# Antibody variants against a Pararhodobacter protein phosphatase

Target, a protein phosphatase from Pararhodobacter: MTFSISSLALRGGTLALCPLPVTPVERAAVAAFAPDLVVSMTRLDEMTALEAGDLPDWLRGQGIGWRHFPVADYDVPPDDADWTGLAQAVFAVLDRAGTVIVHCRGGLGRSGMLALRLMIDSGEEPDAALTRLRAARPGAVETDAQVAWARRGLSPA

Starting Fv, numbered sequentially per chain (H: heavy, L: light; target residues take no prefix): VH: QVQLVQSGAEVKKPGASVKVSCKASGYNSTKKWMEWVRQAPRQGLEWMGEINSKKDVIRLNQKFKDRVTMTRDTSTSTVYMELSSLRSEDTAVYYCARFPLLSPVSYWGQGTLVTVSS VL: DIVMTQTPLSLSVTPGQPASISCRSSQSLLEYYDDGLLYWYLHKPGQPPQLLIYEVSYRASGVPDRFSGSGSGTDFTLKISRVEAEDVGVYYCMQMAKYPFTFGGGTKVEIK

Computed backbone of the complex, before any changes:
Amino acid sequence: MTFSISSLALRGGTLALCPLPVTPVERAAVAAFAPDLVVSMTRLDEMTALEAGDLPDWLRGQGIGWRHFPVADYDVPPDDADWTGLAQAVFAVLDRAGTVIVHCRGGLGRSGMLALRLMIDSGEEPDAALTRLRAARPGAVETDAQVAWARRGLSPA
Amino acid sequence: QVQLVQSGAEVKKPGASVKVSCKASGYNSTKKWMEWVRQAPRQGLEWMGEINSKKDVIRLNQKFKDRVTMTRDTSTSTVYMELSSLRSEDTAVYYCARFPLLSPVSYWGQGTLVTVSS
Amino acid sequence: DIVMTQTPLSLSVTPGQPASISCRSSQSLLEYYDDGLLYWYLHKPGQPPQLLIYEVSYRASGVPDRFSGSGSGTDFTLKISRVEAEDVGVYYCMQMAKYPFTFGGGTKVEIK
Repeated sequence: MTFSISSLALRGGTLALCPLPVTPVERAAVAAFAPDLVVSMTRLDEMTALEAGDLPDWLRGQGIGWRHFPVADYDVPPDDADWTGLAQAVFAVLDRAGTVIVHCRGGLGRSGMLALRLMIDSGEEPDAALTRLRAARPGAVETDAQVAWARRGLSPA
Repeated sequence: QVQLVQSGAEVKKPGASVKVSCKASGYNSTKKWMEWVRQAPRQGLEWMGEINSKKDVIRLNQKFKDRVTMTRDTSTSTVYMELSSLRSEDTAVYYCARFPLLSPVSYWGQGTLVTVSS
Repeated sequence: DIVMTQTPLSLSVTPGQPASISCRSSQSLLEYYDDGLLYWYLHKPGQPPQLLIYEVSYRASGVPDRFSGSGSGTDFTLKISRVEAEDVGVYYCMQMAKYPFTFGGGTKVEIK
């Protein structure tokens, strides 16, 4: 199993995707990538079960910002999720030419969905955004429901 | 543990330039933003600009854009701020800093006093 | 430029008593529905500035729980529930919502 970080340009910054970083080697790769913010989409109980419950504290010890946006595997965010608060944090970093990593368990479904939504909310045409995302990380966005959720973005009419 | 160590105090005449260095040590400090802030005597803090130590990106306070140059040396983990055409109003302590943005820590250098006098 | 106005300019406080410092921005910091890019620093003589509060209300690492931040939009507050001798210095708010980043004018806190 290969841990890899895929990235693309967005809003003058770098948006990246990876699996849940568990091992010291995986975490060293995250630190070397030097993100300003990491968004964890894995549920807290999921992270604990995978022996990664310490990830938020580890990130903070590295001087890396952390946000939690939990989504069940193969699912979409619930209607009451604070998308606008999360997007604000991400865009604050990207607009300053910074780097954001979004991750889930495998770095494809949930994190792909979030990346796609961020691209569409930034004004990218949805079909072009999905194509560009999948060019950067093959297999990104795993379900039709996840694509549909991302397409609810704030793109102009 | 992250440390930012700045070059020593300088005395300059009006019209000269000063170049202040800031060397970072600790975790992956060469791939992050570095801020420059100054404080004139009996005055508040003033942001001068920032440089990303990995990406070729610099953002300057427009107040200083024609007089400030920011550069970096990734091999020594050092950034530089050069202020030209010095005036007596430029007498200040100059700090390099790493701002927190979305994290619980902020790092600051010890400060460099620059005195501009005839 | 966003102007950050602090009040009061100075406070003389009896040890153990509360203190409250206000910071008002000239424009709303609500660019994306959340104004989480508001920060508080303490600047003690002979030391560099020290982060107290990040993102309006979160305490920085190692900062005692007697410090708290609140506010939104244009109005923000730092509270010290019980002022201690080591809290003496100048307090600054700072915004990172819009370039250039700007600090408030400072509030000097002294022990009476």

Nothing here is measured: all structures and effects on binding are a model's predictions.

## The light chain from Q88 to the target's arginines

The first design swaps D to G at position L:34 in CDR-L1, where the aspartate rests against Q88 and hydrogen-bonds to it through its backbone. Predicted affinity increases sharply, making this the running best. Glycine only grazes Q88, but neighboring L:Y33 now meets F91 and hydrogen-bonds to D95. A more flexible backbone may let the tyrosine settle onto this helix.

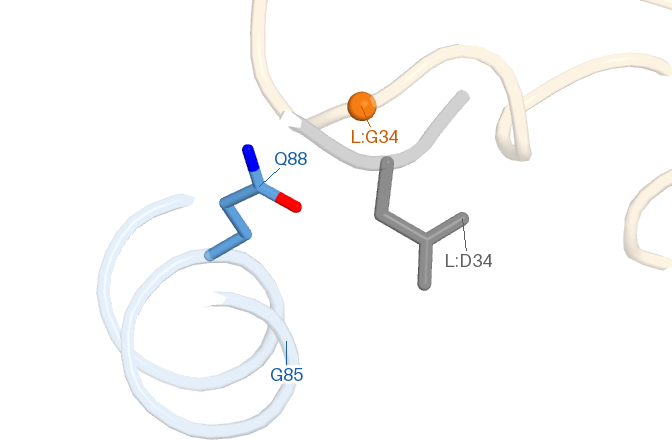
D to G at position L:34 is shown near G85 and Q88, with the old side chain gray, the new orange and target residues blue. These views use one predicted model apiece and draw its polar contacts as dashes; some don't hold up in repeat predictions, and the text doesn't count them.

Next comes S to Q at position L:61, a CDR-L2 serine hydrogen-bonded to R60. The swap is predicted to be neutral and is not kept. Glutamine finds no lasting contact, suggesting that the bond contributes little.

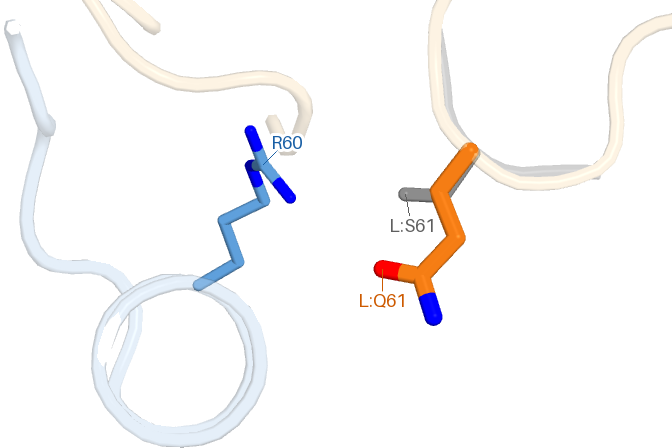
S to Q at position L:61 is shown with R60.

Two swaps come together: E to L at position L:55, salt-bridged to R67, and Y to L at position L:99, which lies against R96 and hydrogen-bonds to it. The design ranks about level, so the running best stands. Both interactions disappear, though a new salt bridge from H:K32 to D36 may compensate.

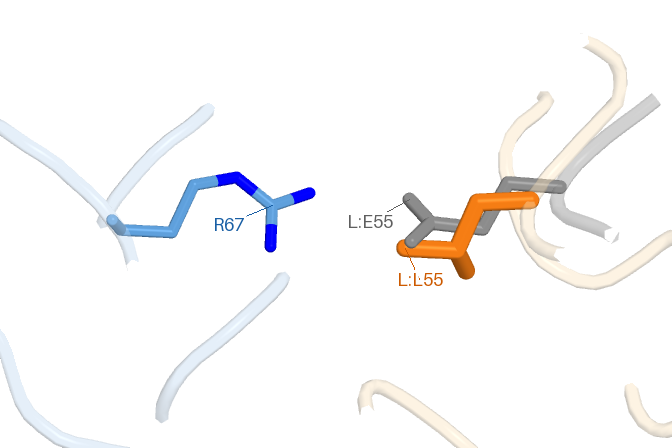
E to L at position L:55 appears beside R67.

Swapping Y to H at position L:33 alters a ring that spans Q88, F91, A92 and D95 and hydrogen-bonds to the last. The modelled interaction gets much weaker. Histidine reaches only A92 and D95, without the bond, probably because its smaller ring covers less of the helix.

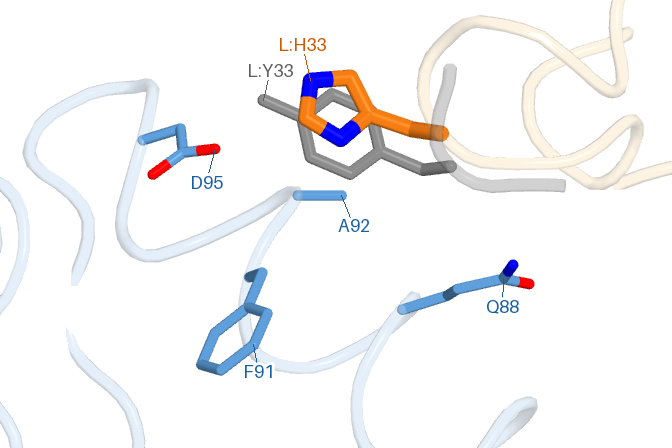
Y to H at position L:33 is shown with Q88, F91, A92 and D95.

In CDR-L3, M to Y at position L:96 replaces a residue that just brushes the target's R96. The design ranks lower. Tyrosine gains packing and a hydrogen bond there, but H:K54 and H:K55 lose their bonds and L:Y33 leaves Q88, so the added bulk may unsettle the wider fit.

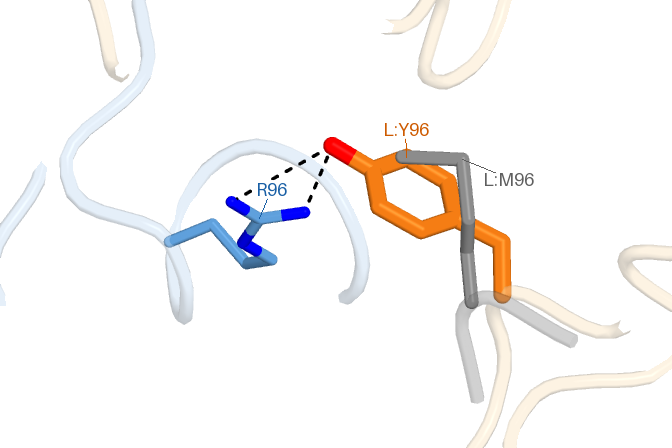
M to Y at position L:96 appears beside target R96.

## Around D95, R96 and A97

In CDR-H2, N to L at position H:52 changes a side chain in marginal contact with A97. This is predicted to be beneficial and joins L:G34 in the running best. Leucine sits against A97, whose backbone also gains a bond from H:K55. A nonpolar partner plausibly suits alanine's methyl group better than an amide does.

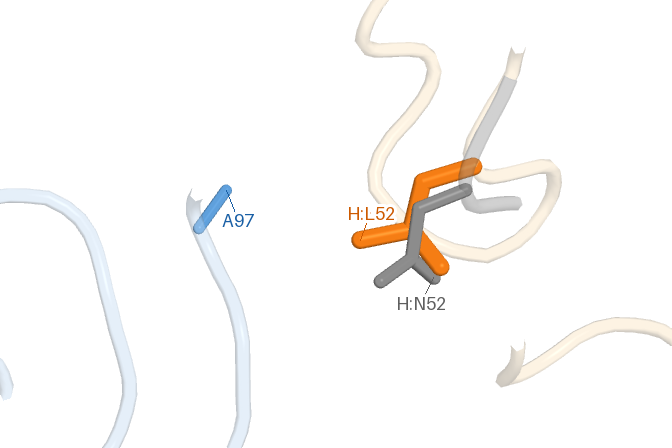
N to L at position H:52 is shown with A97.

The swap Y to F at position L:33 removes the hydroxyl from the tyrosine bonded to D95. Predicted affinity decreases steeply. Of four packing partners only A92 remains, which suggests that the hydroxyl holds the ring in place.

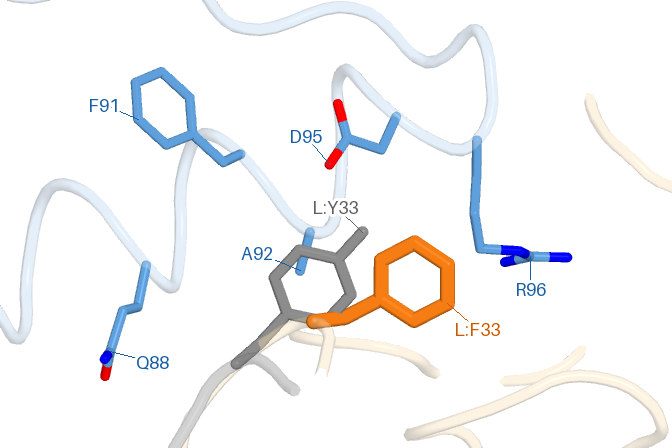
Y to F at position L:33 is shown with Q88, F91, A92, D95 and R96.

Another design combines Y to D at position L:33, on the helix bearing D95, with Y to D at position L:99, against R96. It ranks far lower. L:D33 sits near the similarly negative D95, and L:D99 has no stable partner. Repulsion and the loss of two rings are likely causes, with each swap's share unknown.

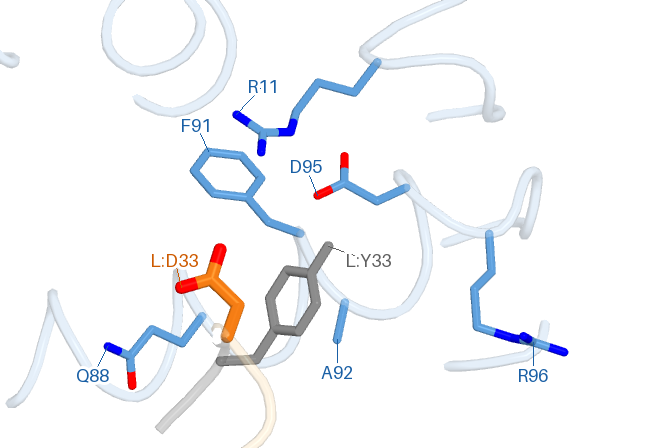
Y to D at position L:33 appears with residues including F91, A92 and D95.

With W to Y at position H:33, the change falls on a CDR-H1 tryptophan that lies along R96 and bonds to its backbone. The swap is predicted to be strongly deleterious. Tyrosine still touches R96 but loses the bond, probably because its hydroxyl cannot stand in for the indole NH.

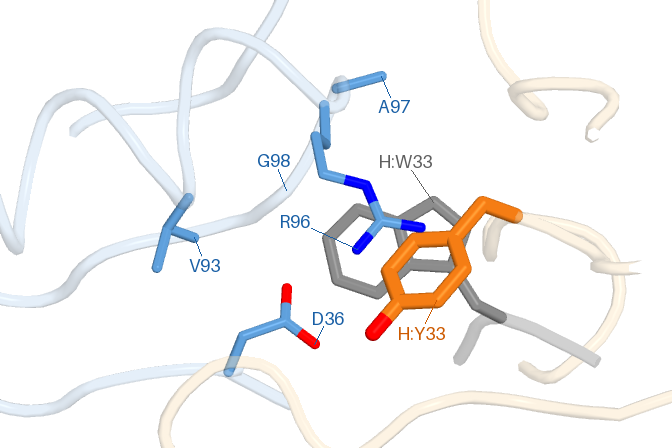
W to Y at position H:33 is shown with D36, V93, R96, A97 and G98.

## The helices bearing A32 and A92

The next swap is K to L at position H:31, where lysine contacts A34 and hydrogen-bonds to the A32 backbone. The modelled interaction gets weaker. Leucine holds no contact, and H:W33 loses its bond to R96. This patch appears to favor a polar partner.

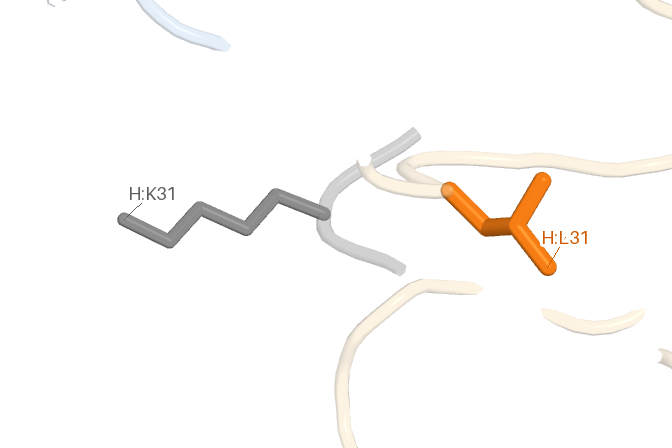
K to L at position H:31 is shown with the old binder laid onto the new pose and no target residue near enough to draw.

Swapping Y to I at position L:33 puts a branched aliphatic group in place of the ring stretching from Q88 to D95. Predicted affinity decreases. Like phenylalanine, isoleucine retains only A92, so hydrophobicity alone seems insufficient.

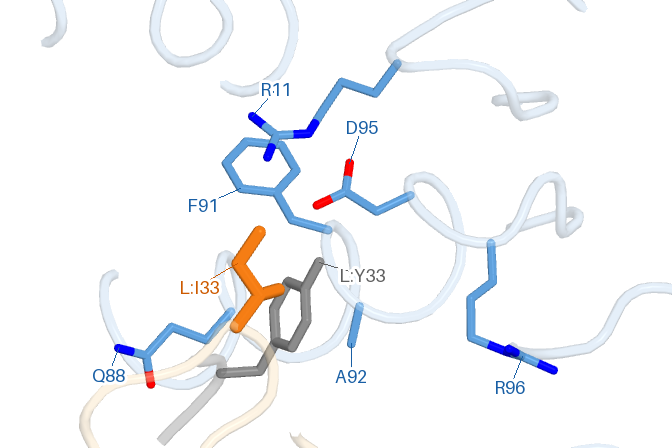
Y to I at position L:33 appears with residues including F91, A92 and D95.

A further design pairs Y to H at position L:33, the same helix contact, with K to Q at position L:98, which has no regular partner. It ranks lower. The binder shifts, histidine merely skims G85 and Q88, and glutamine stays unengaged. The earlier single swap points to the missing tyrosine as the likely cause.

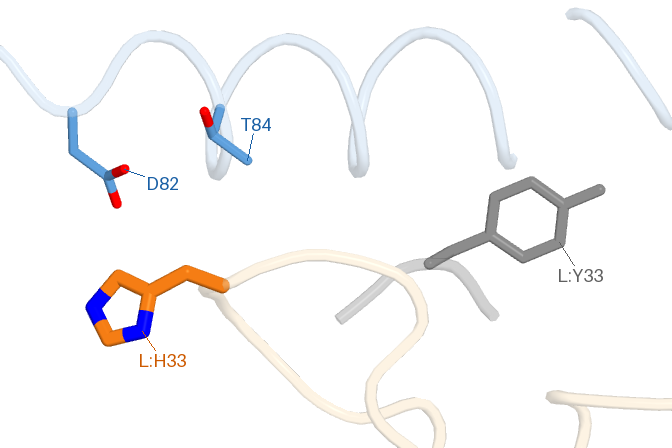
Y to H at position L:33 is shown near D82 and T84, with the old binder laid onto the new pose.

## R60, R67 and the helix under CDR-L1

In CDR-H3, P to K at position H:104 replaces a proline resting on R60. The swap is predicted to be deleterious. The binder moves, leaving lysine in faint contact with R60 and G61. A positive charge probably fits poorly beside this arginine.

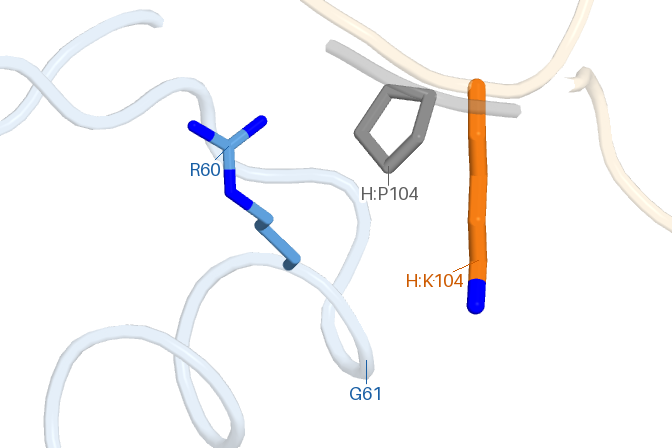
P to K at position H:104 is shown with R60 and G61.

In CDR-L2, Y to K at position L:58 changes a residue with no consistent target contact. Predicted affinity increases, and the swap enters the running best. Lysine lies near the positive R67, which does not explain the gain. The benefit may be indirect: H:K32 gains a bond to the A34 backbone and a salt bridge to D36, and H:L102 meets V93, although these contacts also occur in lower-ranked designs.

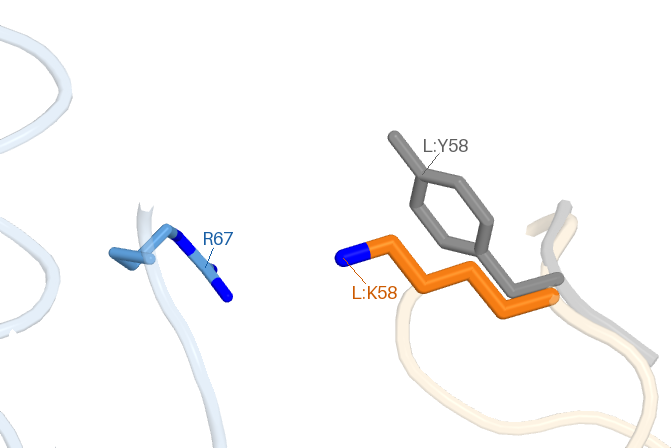
Y to K at position L:58 appears beside R67.

On this background, Y to H at position L:33 replaces a tyrosine that touches F91, A92 and D95 and bonds to D95. The modelled interaction weakens. Histidine keeps all these interactions, so the contacts leave the loss unexplained.

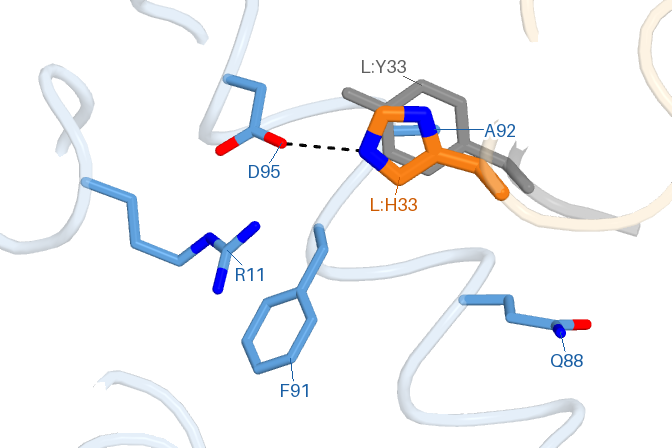
Y to H at position L:33 is shown with R11, Q88, F91, A92 and D95.

The swap P to D at position H:104, where proline contacts R60 and G63, comes with G to L at position L:36, which has no persistent partner. The design ranks higher and becomes the running best. Aspartate forms a salt bridge with R60, which loses two light-chain hydrogen bonds, and leucine nestles against A89. Charge pairing, added nonpolar contact or both could be responsible.

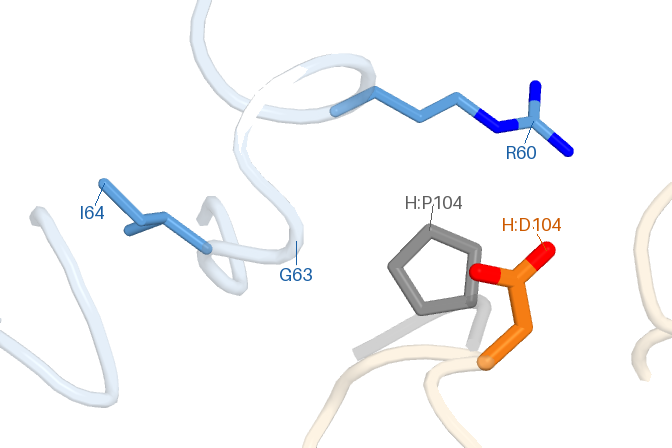
P to D at position H:104 is shown with R60, G63 and I64.

## The whole interface

The best design overall carries L:G34, L:L36, L:K58, H:L52 and H:D104. It ranks far higher than the start, and its interface is predicted with confidence.

Its sequence: VH: QVQLVQSGAEVKKPGASVKVSCKASGYNSTKKWMEWVRQAPRQGLEWMGEILSKKDVIRLNQKFKDRVTMTRDTSTSTVYMELSSLRSEDTAVYYCARFPLLSDVSYWGQGTLVTVSS VL: DIVMTQTPLSLSVTPGQPASISCRSSQSLLEYYGDLLLYWYLHKPGQPPQLLIYEVSKRASGVPDRFSGSGSGTDFTLKISRVEAEDVGVYYCMQMAKYPFTFGGGTKVEIK

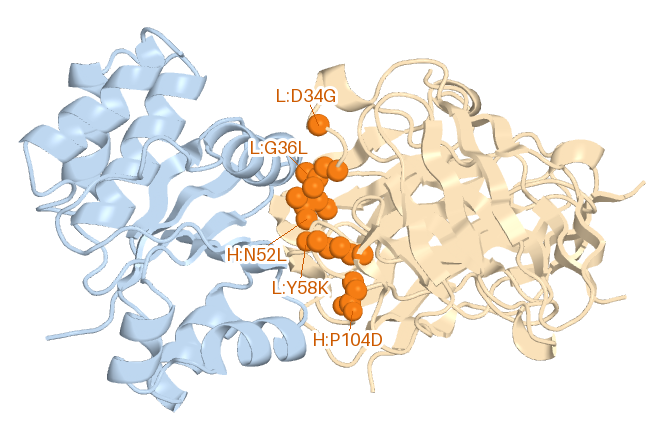
The final complex shows the target in pale blue, the binder in pale orange and side chains that differ from the start as orange spheres.

The predictions favor two aromatic residues that also donate hydrogen bonds: tyrosine at L:33, covering F91 and A92 and bonding to D95, and tryptophan at H:33, bonding to the R96 backbone. They also prefer glycine at L:34, leucine at H:52 against A97, lysine at H:31 by the A32 backbone and, for unclear reasons, lysine at L:58. Aspartate at H:104 and leucine at L:36 are favored as a pair.

In the final model, H:E35 and H:E50 form salt bridges with R96, while H:L101 and H:L102 cover the nonpolar patch of L37, A89 and V93, though no swap tests these positions. L:61 tolerates glutamine, and L:55 and L:99 together tolerate leucine. The predictions argue against replacing either key aromatic, even conservatively, and against tyrosine at L:96, leucine at H:31 or lysine at H:104 facing R60.